Shaping a nanobody against an ACT domain-containing protein

The starting design is a nanobody that lies across strands and loops of an ACT domain-containing protein from Planctomycetota, with its framework and CDR2 beside a helix. All structures and binding outcomes here come from computation, not from experiment.

Target sequence: MRIVKQLAVFLENQPGALLRVTEDLAKNSINILALAVSDTVDHAVVRLVVDEPKKATHLLGEAGVLVVENDLVEVNVANDPGQLTRICKTLETIGSNIEYAYGSAPKDGNSLIYLRIKDAESVLEKLKNEDF

Starting nanobody sequence: QVQLQESGGGLVQAGGSLRLSCAASGSSGSFEIMGWYRQAPGKLRELVAAIHLDGSTNYADSVKGRFTISRDNAKNTVYLQMNSLKAEDTAVYYCNAVGEINGQEYLYWGQGTQVTVSS

Structure prediction before any mutation:
């Protein structure tokens, strides 16, 4: 369990906007580890977890794309029933609110779950005291 | 509720300088990014410069070495110092800011200020 960076990318609602971002990342050998899309009235917000967040932020900024970096809690969850429930129960017990969450595809019987929570470092310390 | 107010635009001779300011009001917190875009007639709006809360900056290639972005976090104000101005810098300049409320990112725009560079 660790803190990772999310890139929140602001795209205008125009054809090809997401394609250009993904092409630029691929040309620079930056892997997208997880992705979620939120739609707003005027813009789309694409949430990315990438393997080189500082490089990606710089690259996209040079291309004129607004990027915000946020902290996420990355949790490795065994792909067994009830594992995500245990995490959610622990967060409820410590009084933490999940603002949003998304995951990656399962690999080797595990999934990576990314949690947006207030005071992520404090919450991470409390979660490390639990048996996962 | 958040309002961005640009100032400092105007008419300037080529080779001259201008300083743009943009003050944000109606926010209870700091903005992750503040920045400047510009739009010339018949063109798409383009990034000029952006500055992050940690002080890191991005510049369009066309303005590197001539323009300097800075921010005052206590005043929620962003500045653009524009030196060695050229005719191609003529545009409406828009301030923008990105803030976060309850994990959601919001993008705010100012009304714009005209910058005109005469030859």
């Amino acid at each position: 369990m660790r803190i990772v960076k999310q890139l929140a990318v602001f795209l205008e609602n125009q054809p090809g906007a997401l394609l250009r971002v993904t092409e630029d990342l691929a040309k620079n050998s930056i892997n997208i580890l997880a992705l979620a899309v939120s739609d707003t009235v005027d813009h789309a917000v694409v949430r990315l977890v990438v393997d080189e967040p500082k490089k990606a932020t710089h690259l996209l900024g040079e291309a004129g794309v607004l990027v915000v970096e946020n902290d996420l809690v990355e949790v490795n969850v065994a792909n067994d029933p009830g594992q995500l429930t245990r995490i959610c129960k622990t967060l409820e017990t410590i009084g933490s609110n999940i603002e949003y969450a998304y995951g990656s595809a399962p690999k080797d019987g595990n999934s990576l779950i990314y949690l947006r929570i207030k005071d992520a470092e404090s919450v991470l310390e409390k979660l490390k005291n639990e048996d996962f | 509720q958040v309002q961005l107010q640009e100032s400092g635009g105007g008419l300037v001779q080529a080779g001259g300088s201008l300083r743009l300011s943009c003050a944000a009001s109606g926010s209870s917190g700091s903005f992750e990014i503040m920045g400047w875009y510009r739009q010339a007639p018949g063109k798409l709006r383009e990034l000029v410069a952006a500055i992050h809360l940690d002080g890191s900056t991005n510049y369009a290639d066309s303005v590197k070495g001539r323009f300097t972005i800075s921010r005052d976090n206590a005043k929620n104000t962003v500045y653009l110092q524009m030196n060695s101005l050229k005719a191609e810098d003529t545009a409406v300049y828009y301030c923008n800011a990105v803030g976060e409320i309850n994990g959601q990112e919001y993008l705010y725009w100012g009304q714009g200020t005209q910058v005109t560079v005469s030859s």

Numbering is sequential along each chain and follows no antibody scheme. The binder's Glu32, Ile33, Tyr37 and Val98 rest on a hydrophobic patch formed by target Phe10, Leu66 and Val68. In CDR3, Glu100 and Glu105 form salt bridges with target Arg116 and Arg47, respectively, though Glu100 also lies near the like charge of target Glu99. Framework Lys64 pairs with Glu62 on the target's helix. Substitutions are always in the binder, and each design is made from and compared with the best design so far.

The first design makes Asn96Glu and Gly103His in CDR3. Asn96 grazes target Leu66, and the Gly103 backbone hydrogen-bonds to target Glu99. The result is a poorer predicted binder. No reliable placement emerges, so contacts cannot explain the loss.

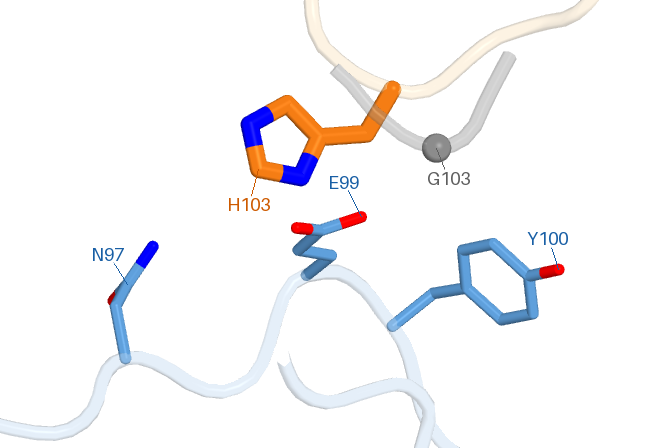
Gly103His near target Asn97, Glu99 and Tyr100, with the old side chain gray, the new one orange and target residues blue. Dashes in these pictures mark polar contacts in a single prediction; the discussion ignores those that don't recur across predictions.

Asn58Arg, Asn102Thr and Gly103Lys come next. Asn58 in CDR2 lies against target Gly61, Asn102 brushes target Glu99, and Gly103 bonds to that same glutamate. The set is computed to be unfavorable. The model cannot seat this nanobody with confidence, leaving the cause open.

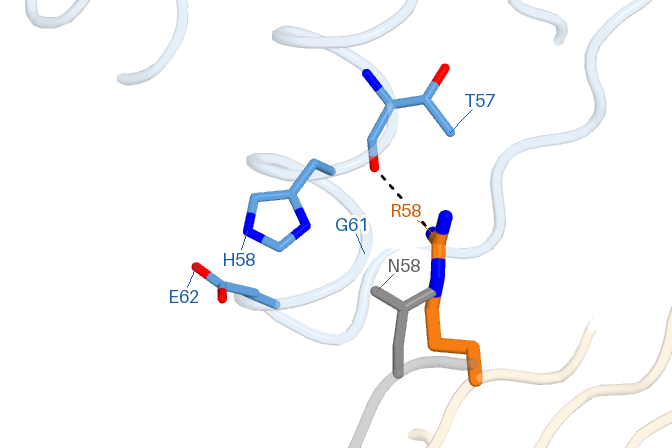
Asn58Arg beside target Thr57, His58, Gly61 and Glu62.

Asn58Ser and Asn102Ser shorten the same two asparagines, while Leu107Ile alters a CDR3 residue touching target His43. This is predicted to diminish binding. The binding mode is again uncertain, and the starting design stays.

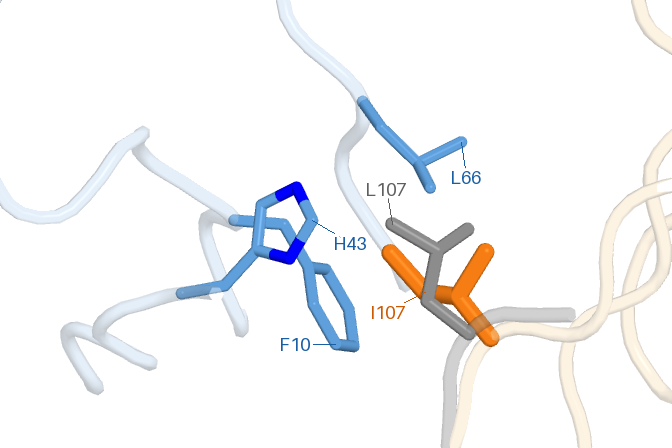
Leu107Ile with target Phe10, His43 and Leu66.

Val98Ile enlarges a residue resting on target Phe10, and Gly103Leu adds a side chain where only backbone meets target Glu99. This design is a better predicted binder, and both substitutions are kept. Ile98 reaches target Leu66 and Val68 as well as Phe10, and Leu103 nestles against target Glu99, Arg116, Ile117 and Lys118. The binder's Glu100 escapes the nearby negative charge and hydrogen-bonds to target Asn70, while Gln104 gains contacts with target Arg47 and Tyr100. Added nonpolar burial probably helps, since even charged residues have hydrocarbon stems for a leucine to cover.

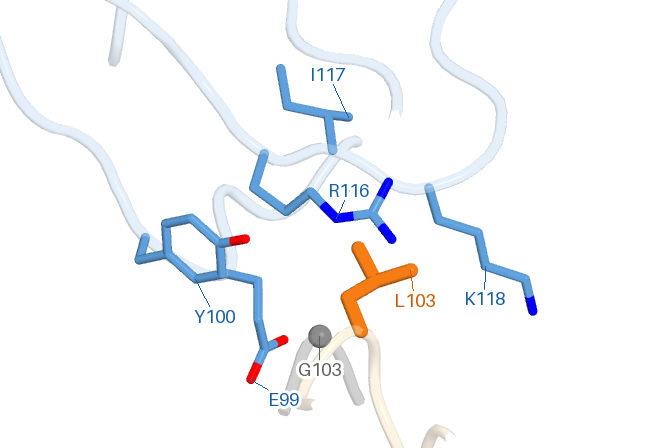
Gly103Leu among target Glu99, Tyr100, Arg116, Ile117 and Lys118.

The next design combines Ser30Pro, Asn58Tyr and Gln104Tyr. Ser30 has no lasting contact, Asn58 meets target Gly61, and Gln104 bonds to target Arg47 and leans on target Tyr100. Together they are predicted to boost binding, and all carry forward. Pro30 stays off the interface, Tyr58 lies against target Gly64, and Tyr104 contacts target Glu99 and Tyr100 while hydrogen-bonding to the Glu99 backbone. That pairing of ring contact and polar anchor may outweigh what is lost, including Ile98's contact with target Val68.

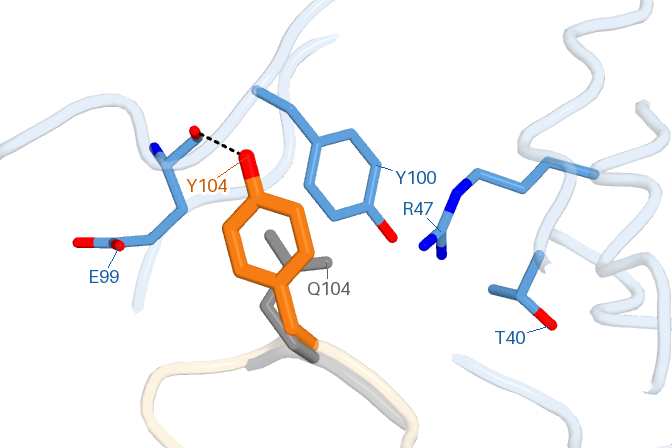
Gln104Tyr with target Thr40, Arg47, Glu99 and Tyr100.

Ser28Asp changes a CDR1 residue clear of the target. It comes with Glu105Asn, replacing a glutamate that touches target Ala8 and Phe10, pairs with Arg47 and bonds to Asn70. The combination is computed to be favorable and becomes the best design so far. Asp28 makes no regular contact, Asn105 keeps only target Phe10, and Ile98 regains target Val68. The contacts do not readily explain the gain, although a neutral residue may cost less to bury beside a hydrophobic patch.

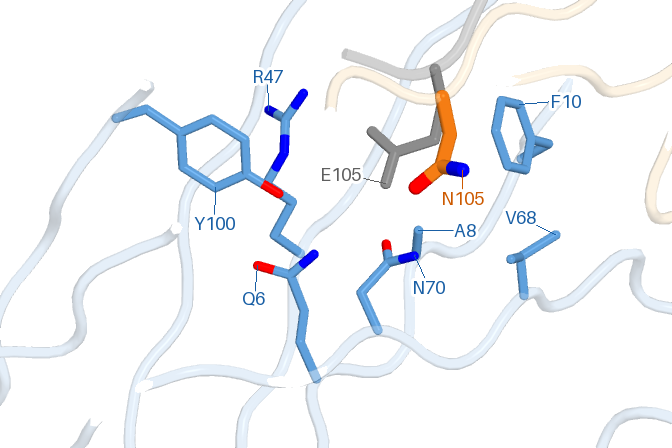
Glu105Asn near target Ala8, Phe10, Arg47 and Asn70.

Ile98Leu and Leu103Phe reshape two hydrophobic residues. Ile98 spans target Phe10, Leu66 and Val68, while Leu103 touches target Glu99, Arg116, Ile117 and Lys118 and now bonds to Arg116 through its backbone. A much poorer predicted binder results. Leu98 misses Val68, and Phe103 loses both Ile117 and the hydrogen bond. Shape apparently matters beyond hydrophobicity, though either substitution could be responsible.

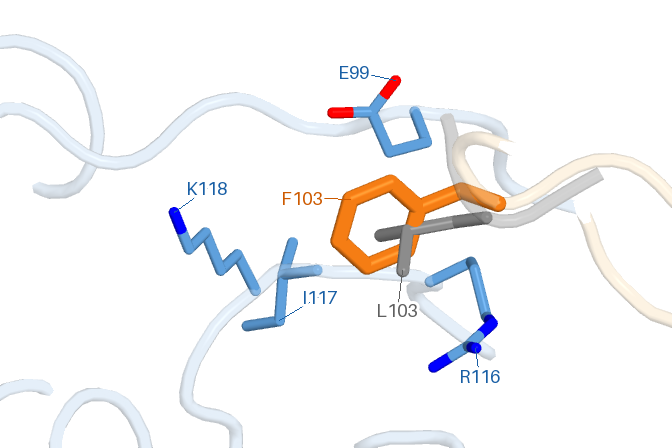
Leu103Phe among target Glu99, Arg116, Ile117 and Lys118.

Glu32Val replaces a CDR1 residue lying on target Val68, and Leu103His revisits the leucine beside target Arg116 and Ile117. The pair is predicted to diminish binding sharply. Val32 still meets Val68, and His103 keeps the backbone bond but loses Ile117. As with phenylalanine, a flat ring may fit this spot less well than branched leucine.

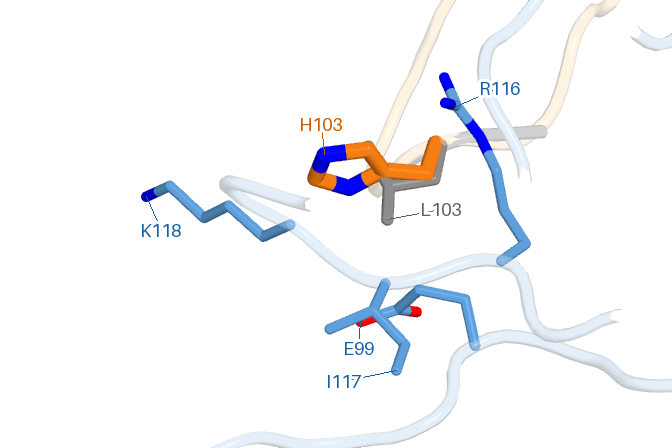
Leu103His among target Glu99, Arg116, Ile117 and Lys118.

Tyr104Ser, Tyr106Arg and Leu107Phe alter the end of CDR3. Tyr104 holds target Glu99 and Tyr100, Tyr106 skims target Phe10, and Leu107 touches target Phe10 and His43. Computation finds the set unfavorable. Arg106 and Phe107 keep their predecessors' contacts, but Ser104 falls away from the target, Ile98 loses Val68, and Leu103 loses its backbone bond. Removing the ring at 104 is a plausible cause.

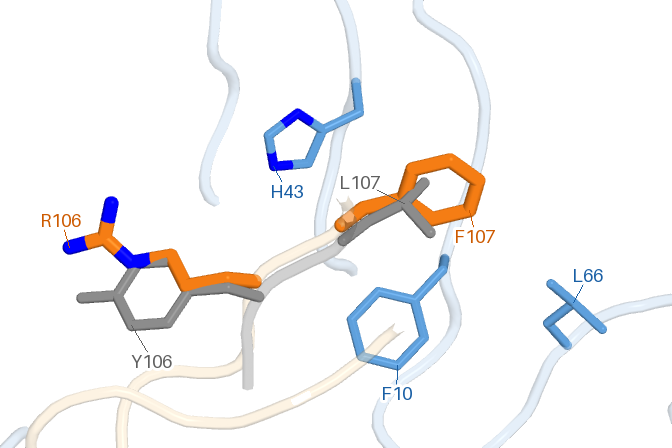
Leu107Phe and Tyr106Arg near target Phe10, His43 and Leu66.

Tyr58Arg and Tyr104Phe replace the tyrosine at target Gly64 and the one bonded to the target's Glu99 backbone. This design is a poorer predicted binder. Arg58 meets target Gly61, and Phe104 retains the ring contacts without the hydrogen bond. Other contacts shift both ways around target Leu66, but the missing hydroxyl may contribute to the loss.

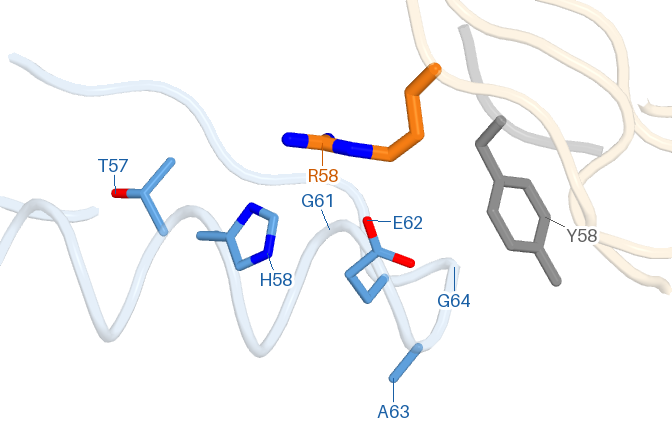
Tyr58Arg beside target Gly61, Glu62 and Gly64.

Glu32Arg reverses a charge next to target Val68, while Asn105Gly and Tyr106Asp replace residues that respectively touch and skim target Phe10. The outcome is computed to be strongly unfavorable. Arg32 keeps Val68 and bonds to the target's Glu69 backbone, but Gly105 and Asp106 lose steady contact and the nanobody shifts, loosening Ile98 and Leu103. Uncovering Phe10 and adding a flexible glycine may unsettle CDR3.

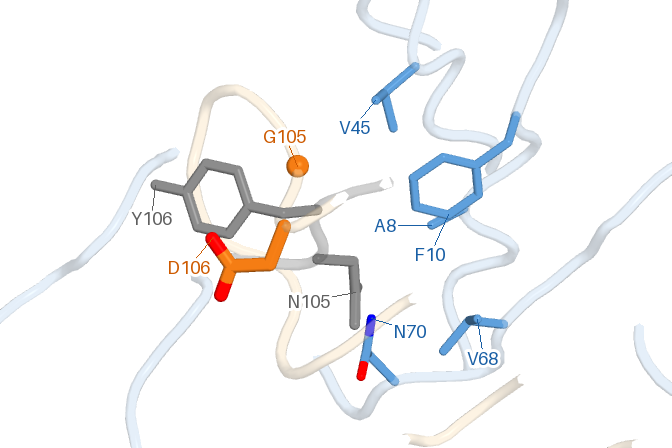
Asn105Gly and Tyr106Asp near target Ala8, Phe10, Val68 and Asn70.

Tyr58Arg returns with Tyr106Arg, replacing the tyrosines against target Gly64 and at the fringe of target Phe10. Predicted binding diminishes. Arg58 contacts target Gly61 and bonds to its backbone, Arg106 remains marginal, and Asn105 gains target Val68. The contacts offer no clear explanation, though arginine forms no salt bridge at either position to repay the lost rings.

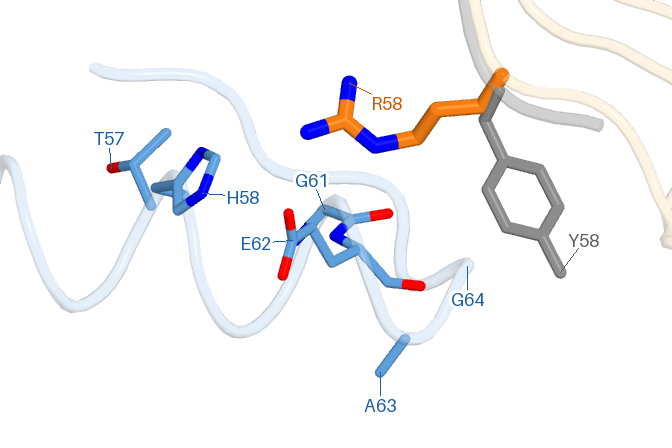
Tyr58Arg beside target His58, Gly61, Glu62 and Gly64.

Ile33Leu alters a CDR1 residue on target Leu66 and Val68, and Tyr58Asn restores the original residue in place of the ring at target Gly64. The pair is predicted to boost binding and is adopted. Leu33 keeps only Val68, while Asn58 touches target Gly61 and hydrogen-bonds to target Glu62. That glutamate also gains a bond from the binder's Tyr59 backbone and regains its salt bridge with Lys64, and Tyr37 again bonds to the target's Gly64 backbone. The smaller residue may let the binder settle against the helix, though Asn58 lacked its Glu62 bond at the start, so context matters.

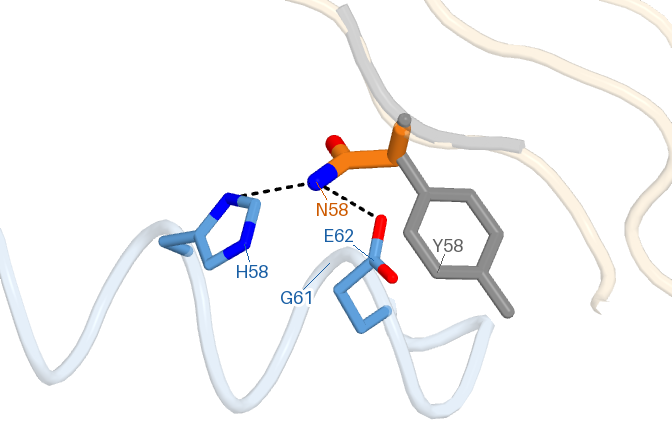
Tyr58Asn with target His58, Gly61 and Glu62, the earlier binder superimposed on the new pose.

Asn102Ser, Tyr104Phe and Leu107Ile follow. Asn102 grazes target Glu99, Tyr104 bonds to its backbone and touches target Tyr100, and Leu107 rests on target Phe10 and Leu66. Conservative as they look, they yield a far poorer predicted binder. Ser102 stays peripheral and Ile107 adds target His43, but Phe104 lacks the hydrogen bond, and Asn58 and Tyr59 let go of target Glu62. Losing polar anchors in both regions may explain the drop.

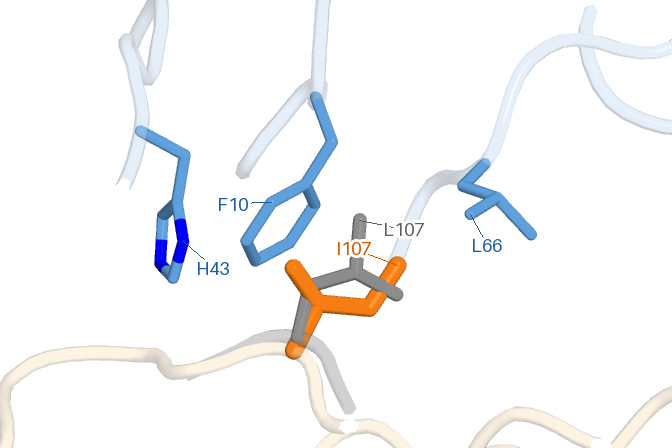
Leu107Ile with target Phe10, His43 and Leu66.

His52Tyr and Asn58Tyr put larger rings into CDR2, where His52 brushes target Thr57 and Val67 and Asn58 bonds to target Glu62. The change is computed to be unfavorable. Tyr52 bonds to the target's Val67 backbone, and Tyr58 touches target Gly61, Glu62 and Gly64. However, the hydrogen bonds from positions 37, 58 and 59 vanish, and Ile98 loses target Leu66. Tyrosine at 58 was part of an earlier gain, but here its bulk may hinder the polar fit.

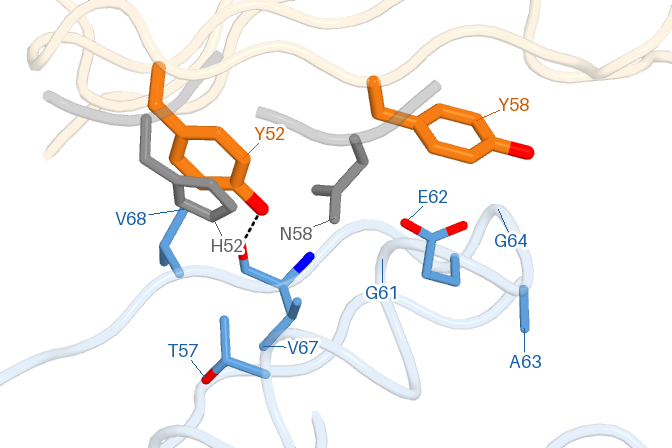
Asn58Tyr and His52Tyr near target Gly61, Glu62, Gly64 and Val67.

His52Tyr is then paired with Ser56Ile, replacing the histidine that skims target Thr57 and Val67 and a serine clear of the interface. Predicted binding is essentially unchanged, so neither is kept. Tyr52 bonds to the Val67 backbone and Ile56 finds no partner, while Asn58, Tyr59 and Lys64 lose their bonds to target Glu62. The gain and losses may cancel.

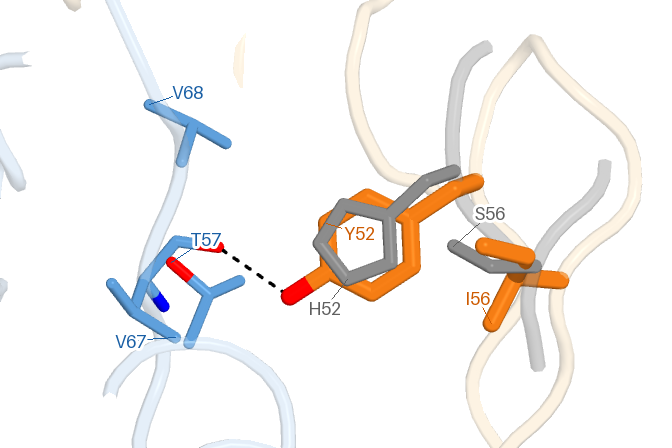
His52Tyr and Ser56Ile with target Thr57, Val67 and Val68.

Glu32Leu, at the residue lying on target Val68, joins His52Tyr, at the light contact with target Thr57 and Val67. The computed effect is about neutral, and neither carries forward. Both new side chains touch Val68, and Tyr52 bonds to the Val67 backbone, but the same Glu62 bonds disappear. Tyr52 again seems to trade one anchor for another.

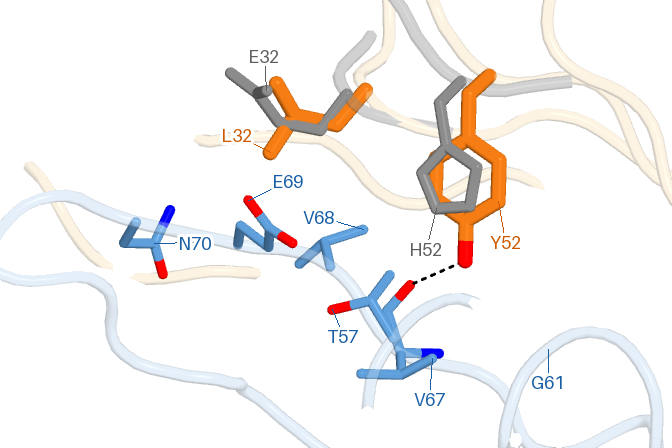
His52Tyr and Glu32Leu near target Thr57, Val67, Val68 and Glu69.

The best design overall is the one produced by Ile33Leu and Tyr58Asn. It is a far better predicted binder than the start, with a confidently modelled interface, and carries Ser28Asp, Ser30Pro, Ile33Leu, Val98Ile, Gly103Leu, Gln104Tyr and Glu105Asn.

Final nanobody sequence: QVQLQESGGGLVQAGGSLRLSCAASGSDGPFELMGWYRQAPGKLRELVAAIHLDGSTNYADSVKGRFTISRDNAKNTVYLQMNSLKAEDTAVYYCNAIGEINLYNYLYWGQGTQVTVSS

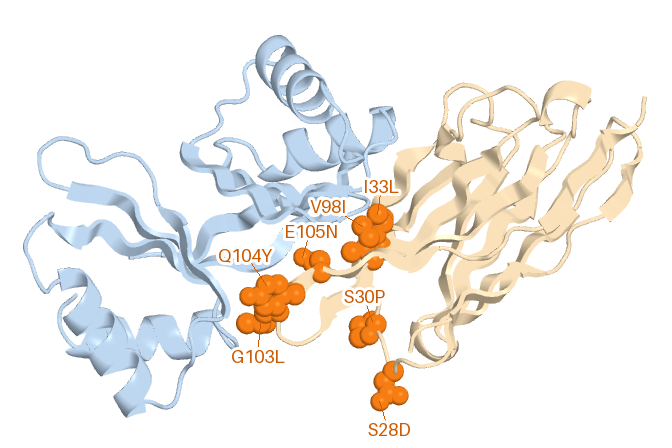
The final complex, with the target pale blue, the binder pale orange and side chains that differ from the start as orange spheres.

Because substitutions came in groups, preferences at single positions remain inferences. The predictions favor covering target Phe10, Leu66 and Val68 with well-fitted hydrophobic side chains: the binder's Ile98 and Leu107, supported by Leu33, Tyr37 and Trp109, with neutral Asn105 alongside bonding to target Asn70. They favor branched leucine at 103 to reach target Ile117, tyrosine at 104 to offer both a ring to target Tyr100 and a hydroxyl to the Glu99 backbone, and an acidic residue at 100 opposite target Arg116. At the helix, they favor compact, polar Asn58, joining the Tyr59 backbone and Lys64 around target Glu62.

The predictions argue against rings at binder position 103, losing the hydroxyl or ring at 104, stripping Phe10 of its contacts at 105 and 106, and arginine at 58. An added contact is worth little in these models if existing anchors are lost along with it.